# Mutating an antibody Fv against L-rhamnose mutarotase

The target was L-rhamnose mutarotase from Bacteroidota, possibly a single domain of it: MKRFCLTLDLKNDPELIKTYEHYHSRQAIWPEVIEGIKACGIYSMDIYRADTRLAMILEAQDDFELDAGFAKMSELPRQKEWAALMNRFQQKPPFAKPGEHWVPMQQIFELYGE

The starting antibody Fv: VH: QVQLVQSGAEVKKPGSSVKVSCKASGGNFRRSSISWVRQAPGQGLEWMGWILVKYGKTNYAQKFQGRVIITADESSNTAYMELNSLKSEDTAVYYCAKGMTLRGKYVVTTSPGIFDIWGQGTMVTVSS VL: DIVLTQTPLSLPVSLGDQASISCRSSQSLVASNGDNLLHWYLQKPGQSPKLLIYKASNRFSGVPDRFSGSGSGTDFTLKISRVEAEDLGVYFCSQYIYGKPLTFGAGTKLELK

Backbone model:
């Protein structure tokens, strides 16, 4: 099992933020988004927000790779339409490198680690 | 340091079942993988399967599919291996082993294929 | 299944000798990130196996530096620069490629002449 932490920003507009959260509710999430995540070998995906900053904790099967896995997901039904919709709300963090969207984060502490 | 302590030796009749326990102390049991590996007398090591504790997800070697059940109980930090329809060729020492956690820059891997901690082993003897 | 072939099956040595154990895989063990997914264990008489080397060349914590692992793809070697009495036992290589069964080599018994 692989665990990642990723970060992304939202545009600083309260109505866009509210709408973004609505699309991630159980009532409004597209079934194809859920199906696409599962089909790529992702075991869990949790997204948290503080103000305009998002954090995602993603856990996946042993052979999952971020770039290849998200590329595979983008080919599944309605994923490109969902990405276009999400682009209305999301923006790159100021530290994102060219071509990055969700930026991987380094783990700096684990209670039961080395 | 993680430690794995297994249940005691068992003597079983053919056709019966055995359930071996593996209690973890230390570490993060929920985020662990636990594998079961057996060794017949004078023989090599044979992988039986693993469990990802958090998800209850199992993967069994085809030889044991349908006879082995691997479970975990987070409340007691204990993994279990049940082997059904025992035969004399199932006489072996049964080990539990923890998958190693590998910490990359941007990914933390719990590898069910690298066993950094092993239990002491449980002898299961199947005889009529 | 990926078959691991260890040679020799028995390796008689004198204390202080260099020892070399081979593990050959029927398929490449290179992961998509370039890692070689081949691992080494020692089982001393009457004991559980213990991890020595992971991902071909990484010494596990507490393993003496007289142990080294090398190789890539299908051919791997474990070396002991100077054998000590505590090194005697059976050495196993192992592999796990996601989606395939985990397998072990048959073992190499390191024993005194």
């Amino acid at each position: 099992m692989k665990r990642f932490c990723l970060t992304l920003d939202l545009k600083n507009d309260p109505e866009l933020i509210k709408t973004y959260e609505h699309y991630h509710s159980r009532q409004a999430i597209w079934p194809e988004v859920i199906e696409g995540i599962k089909a790529c070998g992702i075991y869990s995906m949790d997204i948290y927000r503080a103000d305009t900053r998002l954090a995602m904790i993603l856990e996946a099967q042993d052979d999952f790779e971020l770039d290849a896995g998200f590329a595979k997901m983008s080919e599944l039904p309605r994923q490109k339409e969902w990405a276009a919709l999400m682009n209305r709300f999301q923006q790159k963090p100021p530290f994102a490198k060219p071509g990055e969207h969700w930026v991987p984060m380094q783990q700096i502490f684990e209670l039961y680690g080395e | 340091q993680v430690q794995l302590v297994q249940s005691g030796a068992e003597v079983k009749k053919p056709g019966s079942s055995v359930k071996v326990s593996c209690k973890a102390s230390g570490g993060n049991f929920r985020r662990s993988s636990i594998s079961w590996v057996r060794q017949a007398p004078g023989q090599g090591l044979e992988w039986m399967g693993w469990i990802l504790v958090k998800y209850g997800k199992t993967n069994y070697a085809q030889k044991f599919q349908g006879r082995v059940i691997i479970t975990a109980d987070e409340s007691s930090n204990t993994a279990y291996m049940e082997l059904n329809s025992l035969k004399s060729e199932d006489t072996a020492v049964y080990y539990c082993a923890k998958g190693m956690t590998l910490r990359g820059k941007y990914v933390v891997t719990t590898s069910p294929g690298i066993f950094d901690i092993w239990g002491q082993g449980t002898m299961v003897t199947v005889s009529s | 299944d990926i078959v691991l072939t260890q040679t020799p099956l028995s390796l008689p040595v004198s204390l202080g000798d260099q020892a070399s154990i081979s593990c050959r895989s029927s398929q490449s063990l290179v992961a998509s990130n370039g890692d070689n997914l081949l691992h080494w264990y020692l089982q001393k008489p009457g004991q559980s196996p213990k991890l020595l080397i992971y991902k071909a060349s990484n010494r596990f914590s507490g393993v003496p530096d007289r142990f080294s692992g090398s190789g890539s793809g299908t051919d791997f070697t474990l070396k002991i620069s100077r054998v000590e009495a505590e090194d005697l036992g059976v050495y196993f290589c192992s592999q796990y490629i996601y989606g395939k069964p985990l397998t072990f080599g048959a073992g190499t018994k390191l024993e005194l002449k």

The site comprised strand residues M1 to F4, Y43, S44 and E59, along with loop residues around D62, from P104 to Q107, and near the acidic C-terminus. Antibody residues are marked VH or VL, and unmarked residues belong to the target. Numbering is sequential along each chain and follows no antibody scheme.

All structures and effects on binding here are a model's predictions, plausible at best and never measured. Each trial mutated the working design, the best so far, and was compared with it.

## Trial 1: VL Y96N

VL Y96, in CDR-L3, only grazed D62. With asparagine in its place, the design was far less likely to bind, by the model. The new residue made no stable contact with the target. So faint an original contact hardly explains the drop, and the ring may instead have supported neighbouring antibody loops.

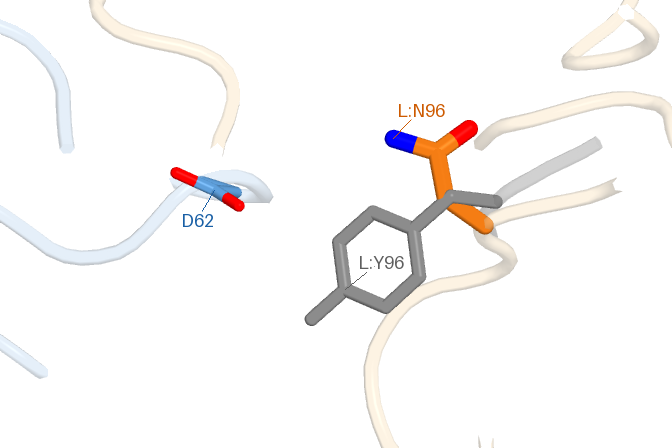
VL Y96N beside D62, with the old side chain in gray, the new one in orange and target residues in blue. The close-ups each come from a single predicted structure, whose polar contacts are dashed; the text follows the consensus of the predictions, so the two can differ.

## Trial 2: VH R31Y

VH R31, in CDR-H1, lay against R3 despite their shared positive charge. Swapping it for tyrosine left the predicted chance of binding about the same, and the swap was not kept. Tyrosine merely brushed R3 and E59, so any relief from repulsion may have been offset by lost packing.

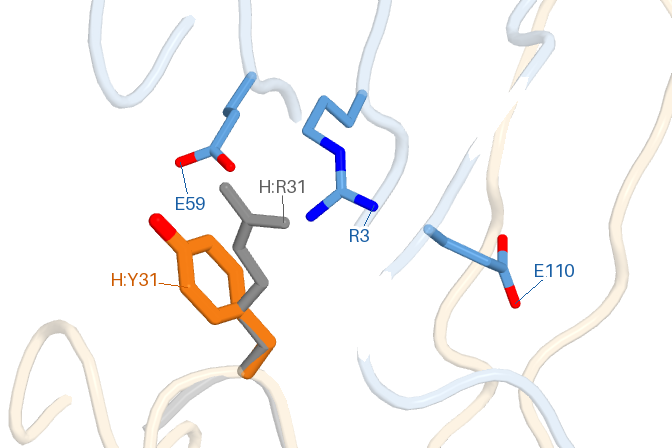
VH R31Y with target R3, E59 and E110.

## Trial 3: VH P112T

This mutation put threonine in place of a CDR-H3 proline that rested on D62. The model judged the result more likely to bind, and it became the working design.

Threonine kept the packing and added backbone and side-chain hydrogen bonding to D62, although VL Y98 lost its hydrogen bond to Q61. Proline has neither a backbone NH nor a hydroxyl to offer an aspartate, which probably explains the gain.

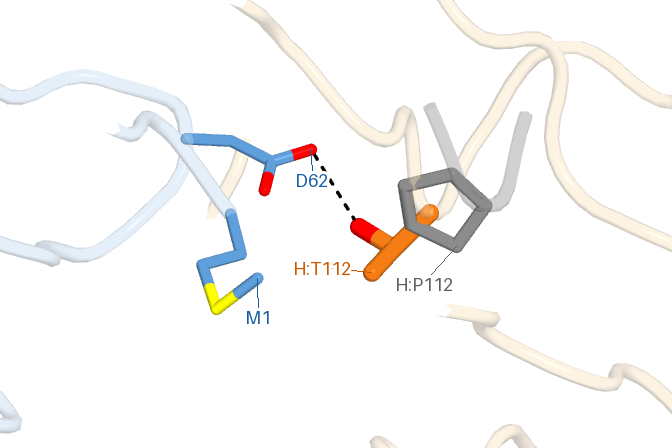
VH P112T with target M1 and D62.

## Trial 4: VL Y98R

Arginine replaced VL Y98 in CDR-L3, which now hydrogen-bonded to Y43 and lay across Q61, D62 and D63. Binding became less likely in the model. Arginine formed a salt bridge with D63 and a hydrogen bond to Q61 but gave up Y43 and D62. The charge pair apparently could not make up for the ring's broader fit.

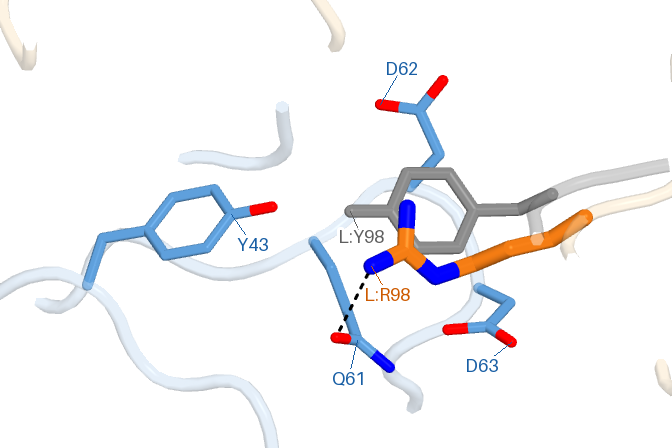
VL Y98R with target Y43, Q61, D62 and D63.

## Trial 5: VH V108A

VH V108, in CDR-H3, made a backbone-to-backbone hydrogen bond with R3 and leaned on R3 and Q107. Trimmed to alanine, the design was about as likely to bind, by the model, and valine stayed. Alanine lost Q107 but kept the contacts with R3, suggesting that the backbone mattered more here than valine's bulk.

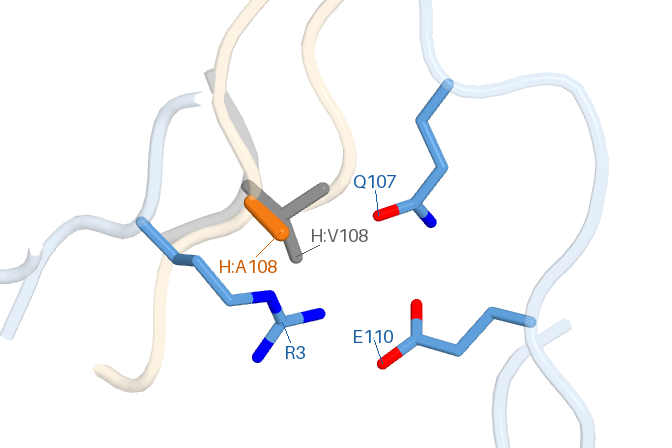
VH V108A with target R3, Q107 and E110.

## Trial 6: VH V107I

Next door, VH V107 sat against K2 and F4. Lengthening it to isoleucine lowered the modelled likelihood of binding. Isoleucine touched the same residues, and VH K98 even gained a salt bridge with E114, so the contacts do not explain the loss. Perhaps the extra carbon strained a snug fit.

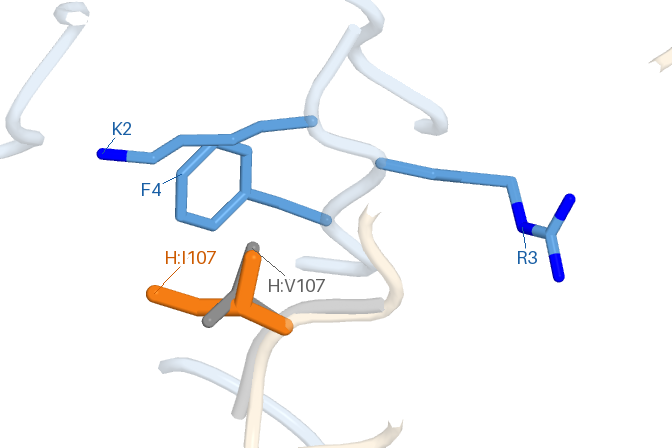
VH V107I with target K2, R3 and F4.

## Trial 7: VH K105L and VH T112S

Two CDR-H3 residues changed together. VH K105, which skimmed M105, Q106 and Q107, became leucine, while VH T112, hydrogen-bonded to D62, became serine. By the model, the pair made binding more likely, and both entered the working design.

Leucine settled against Q106, whereas serine kept only a light touch on D62. Firmer packing by leucine is a plausible cause, but neither mutation was tried alone, so neither can take the credit.

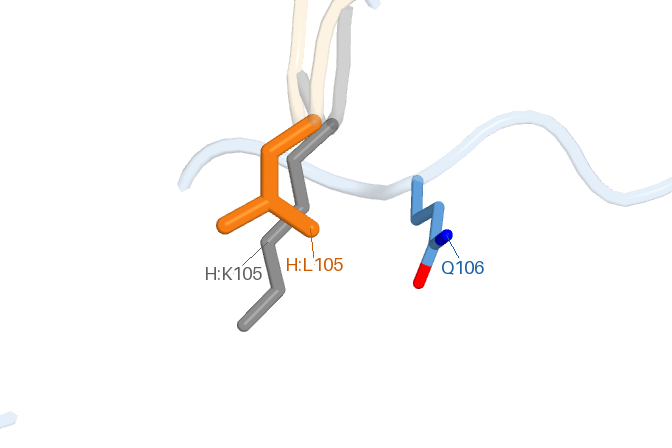
VH K105L with target Q106.

## Trial 8: VH G27L

VH G27, in CDR-H1, was at the fringe of Y112. Leucine there made no real difference to the predicted odds of binding and was not adopted. It too scarcely reached Y112, so the added hydrophobic surface seemed to find little to cover.

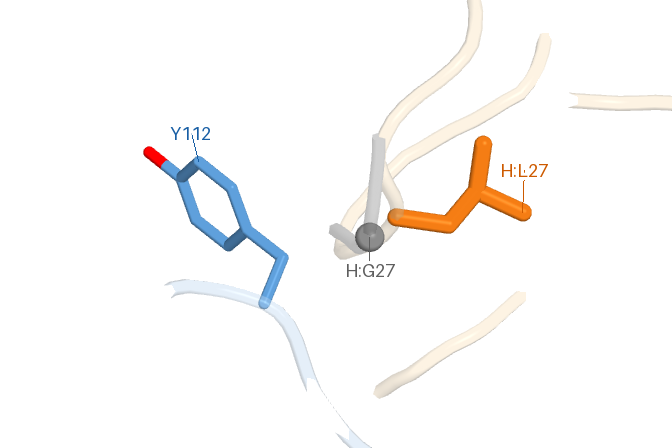
VH G27L with target Y112.

## Trial 9: VH K57L

In CDR-H2, VH K57 rested on Y43. The model found a leucine version no more or less likely to bind, and lysine remained. Leucine lay on Y43 as well, which suggests that this contact relied on hydrocarbon and had little need of charge.

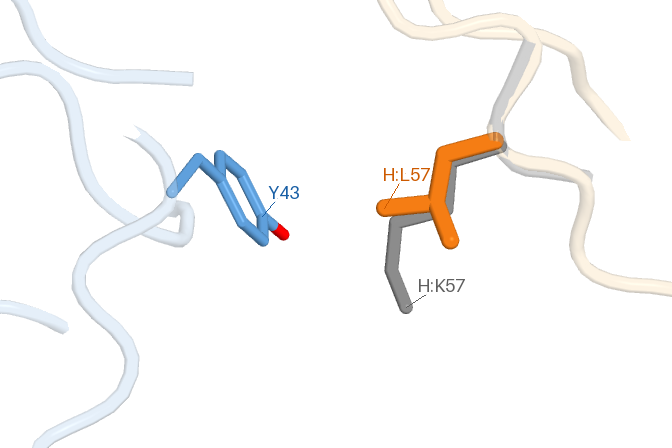
VH K57L with target Y43.

## Trial 10: VH T109S

VH T109, in CDR-H3, packed against K2. Changing it to serine left binding about equally likely in the model, so the working design stood. Serine only glanced off M1 and K2, implying that threonine's methyl group had contributed little.

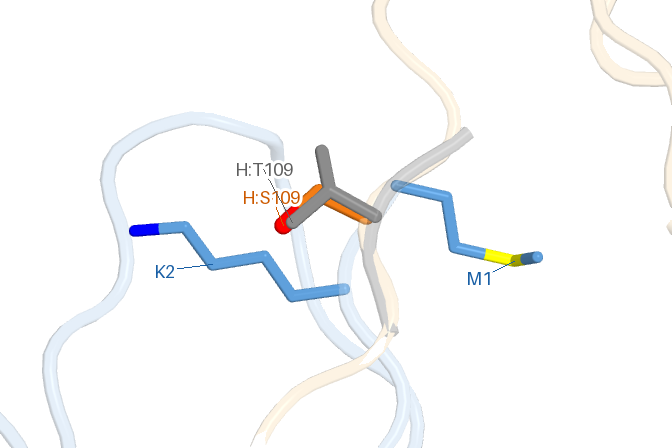
VH T109S with target M1 and K2.

## Trial 11: VH S112R and VL Y96E

VH S112 and VL Y96, each in faint contact with D62, became arginine and glutamate respectively. The model rated this design less likely to bind.

Arginine formed no salt bridge, and glutamate brought a negative charge close to D62. VL Y98 also shifted its hydrogen bond from Y43 to Q61, and VH Y55 came away from M1. Repulsion or the loss of the VL Y96 ring, as in trial 1, could have been responsible, but arginine's share could not be separated out.

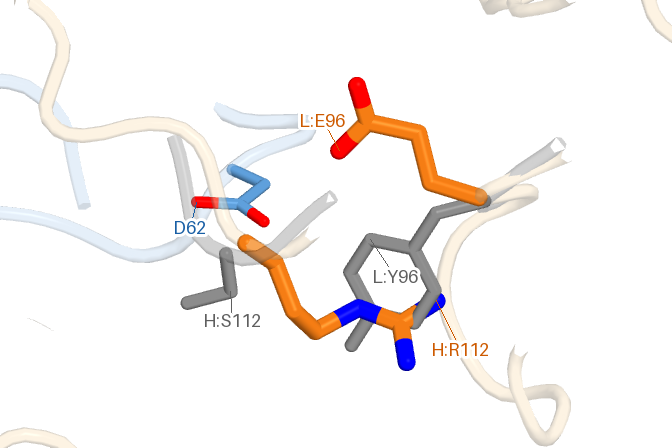
VH S112R and VL Y96E with target D62.

## Trial 12: VH V107D

Aspartate was substituted for VH V107, the valine against K2 and F4. The predicted chance of binding fell. Aspartate stayed on F4 but lost K2, forming no salt bridge with it. Together with the isoleucine result, this pointed to a spot that favored a nonpolar side chain of valine's size.

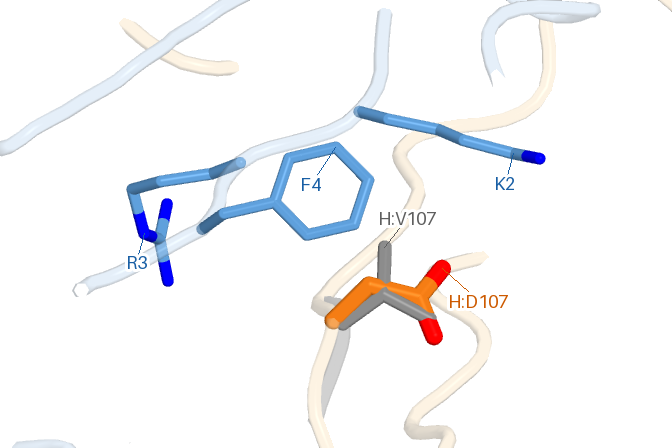
VH V107D with target K2, R3 and F4.

## Trial 13: VH T101W

VH T101, in CDR-H3, hydrogen-bonded to E114 through its backbone and side chain. With tryptophan, the design was less likely to bind, by the model. The ring lay against E110 and E114, but the hydrogen bonding vanished and VH R31 lost its packing on R3. A small hydroxyl probably suited this acidic patch better than aromatic bulk.

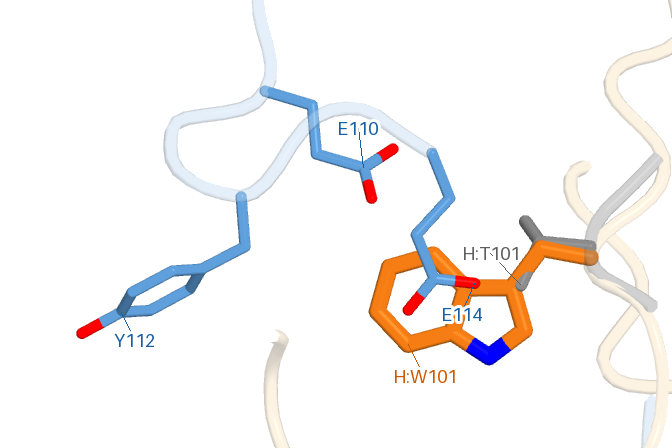
VH T101W with target E110, Y112 and E114.

## Trial 14: VH T109F

VH T109, still resting on K2, was changed to phenylalanine. Binding became more likely according to the model, and the mutation joined the working design. The ring spread across M1, K2 and D62. It probably covered surface that threonine and serine were both too small to reach, including the nonpolar parts of the methionine and lysine.

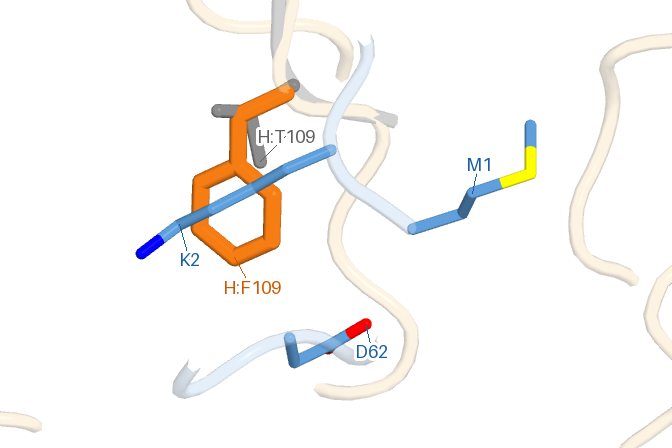
VH T109F with target M1, K2 and D62.

## Trial 15: VH V108W

Tryptophan replaced VH V108, which was backbone-bonded to R3 and touched R3 and Q107. This variant came out less likely to bind in the model. It kept the R3 contacts and gained a hydrogen bond to E110, but lost Q107. Alanine had lost Q107 without penalty, so the ring's bulk was the likelier problem.

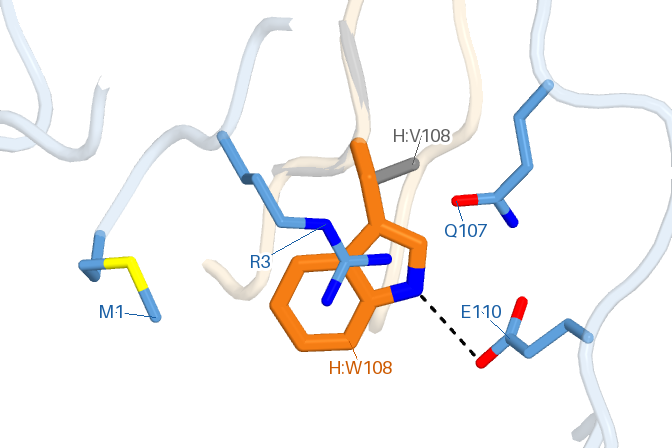
VH V108W with target M1, R3, Q107 and E110.

## Trial 16: VH K54R and VH T101G

VH K54, a CDR-H2 residue salt-bridged to E59, became arginine, and VH T101, hydrogen-bonded to E114, became glycine. Together they reduced the predicted likelihood of binding.

Arginine preserved the salt bridge and VH Y55 gained a hydrogen bond to S44. Glycine, however, made no stable contact, and VH R103 lost its hydrogen bond to the E114 backbone. A weaker hold on E114 would fit trial 13, though the arginine may also have contributed.

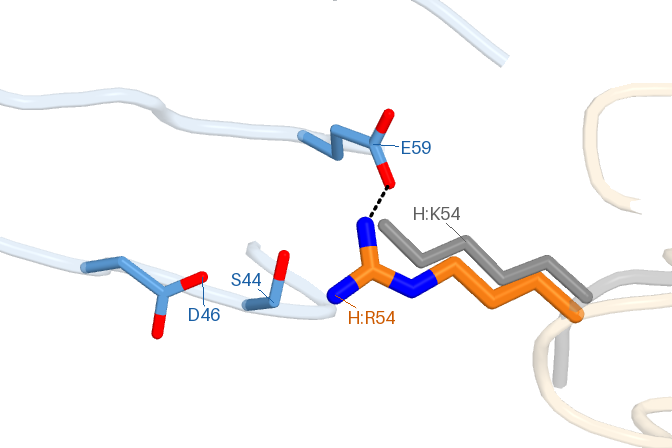
VH K54R with target S44, D46 and E59.

## The resulting design

The best design came from trial 14 and differed from the start by VH K105L, VH T109F and VH P112S, the serine arriving by way of threonine. By the model it was far more likely to bind than the starting Fv, with a confidently predicted interface.

Its sequence: VH: QVQLVQSGAEVKKPGSSVKVSCKASGGNFRRSSISWVRQAPGQGLEWMGWILVKYGKTNYAQKFQGRVIITADESSNTAYMELNSLKSEDTAVYYCAKGMTLRGLYVVFTSSGIFDIWGQGTMVTVSS VL: DIVLTQTPLSLPVSLGDQASISCRSSQSLVASNGDNLLHWYLQKPGQSPKLLIYKASNRFSGVPDRFSGSGSGTDFTLKISRVEAEDLGVYFCSQYIYGKPLTFGAGTKLELK

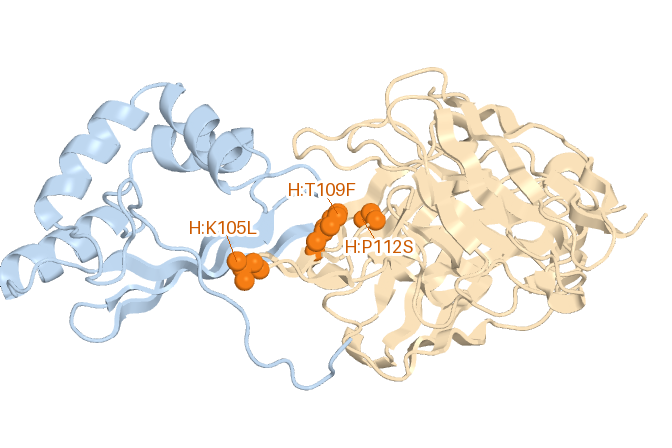
The whole final complex, with the target in pale blue, the antibody in pale orange and side chains that differ from the start as orange spheres.

## What this target wants from a binder

The predictions favored CDR-H3 running along the target's N-terminal strand, with VH V108 and VH T110 bonded backbone to backbone with R3 and M1. Side-chain size mattered position by position: valine at VH 107 against K2 and F4, something small at VH 108, and an aromatic ring at VH 109 over M1, K2 and D62. At VH 112 they favored a small polar residue over proline, and the final serine hydrogen-bonded to D62 through its backbone. Leucine at VH 105 packed on Q106, though it was only tested alongside that serine.

Around this core, the modelled interface paired VH K54 with E59, VH R103 with E110, and VH K98 and the hydroxyl of VH T101 with E114. Tyrosines covered other patches: VH Y55 at M1, Y43 and S44, VH Y106 at P104 and M105, and VL Y98 at Y43 and Q61 to D63. VL Y96 appeared worth keeping despite its slight contact.

The predictions disfavored tryptophan at VH 101 or VH 108, a longer or acidic residue at VH 107, and replacing either tested VL tyrosine. Adding a charge opposite to a nearby target residue brought no predicted gain in any trial that did so.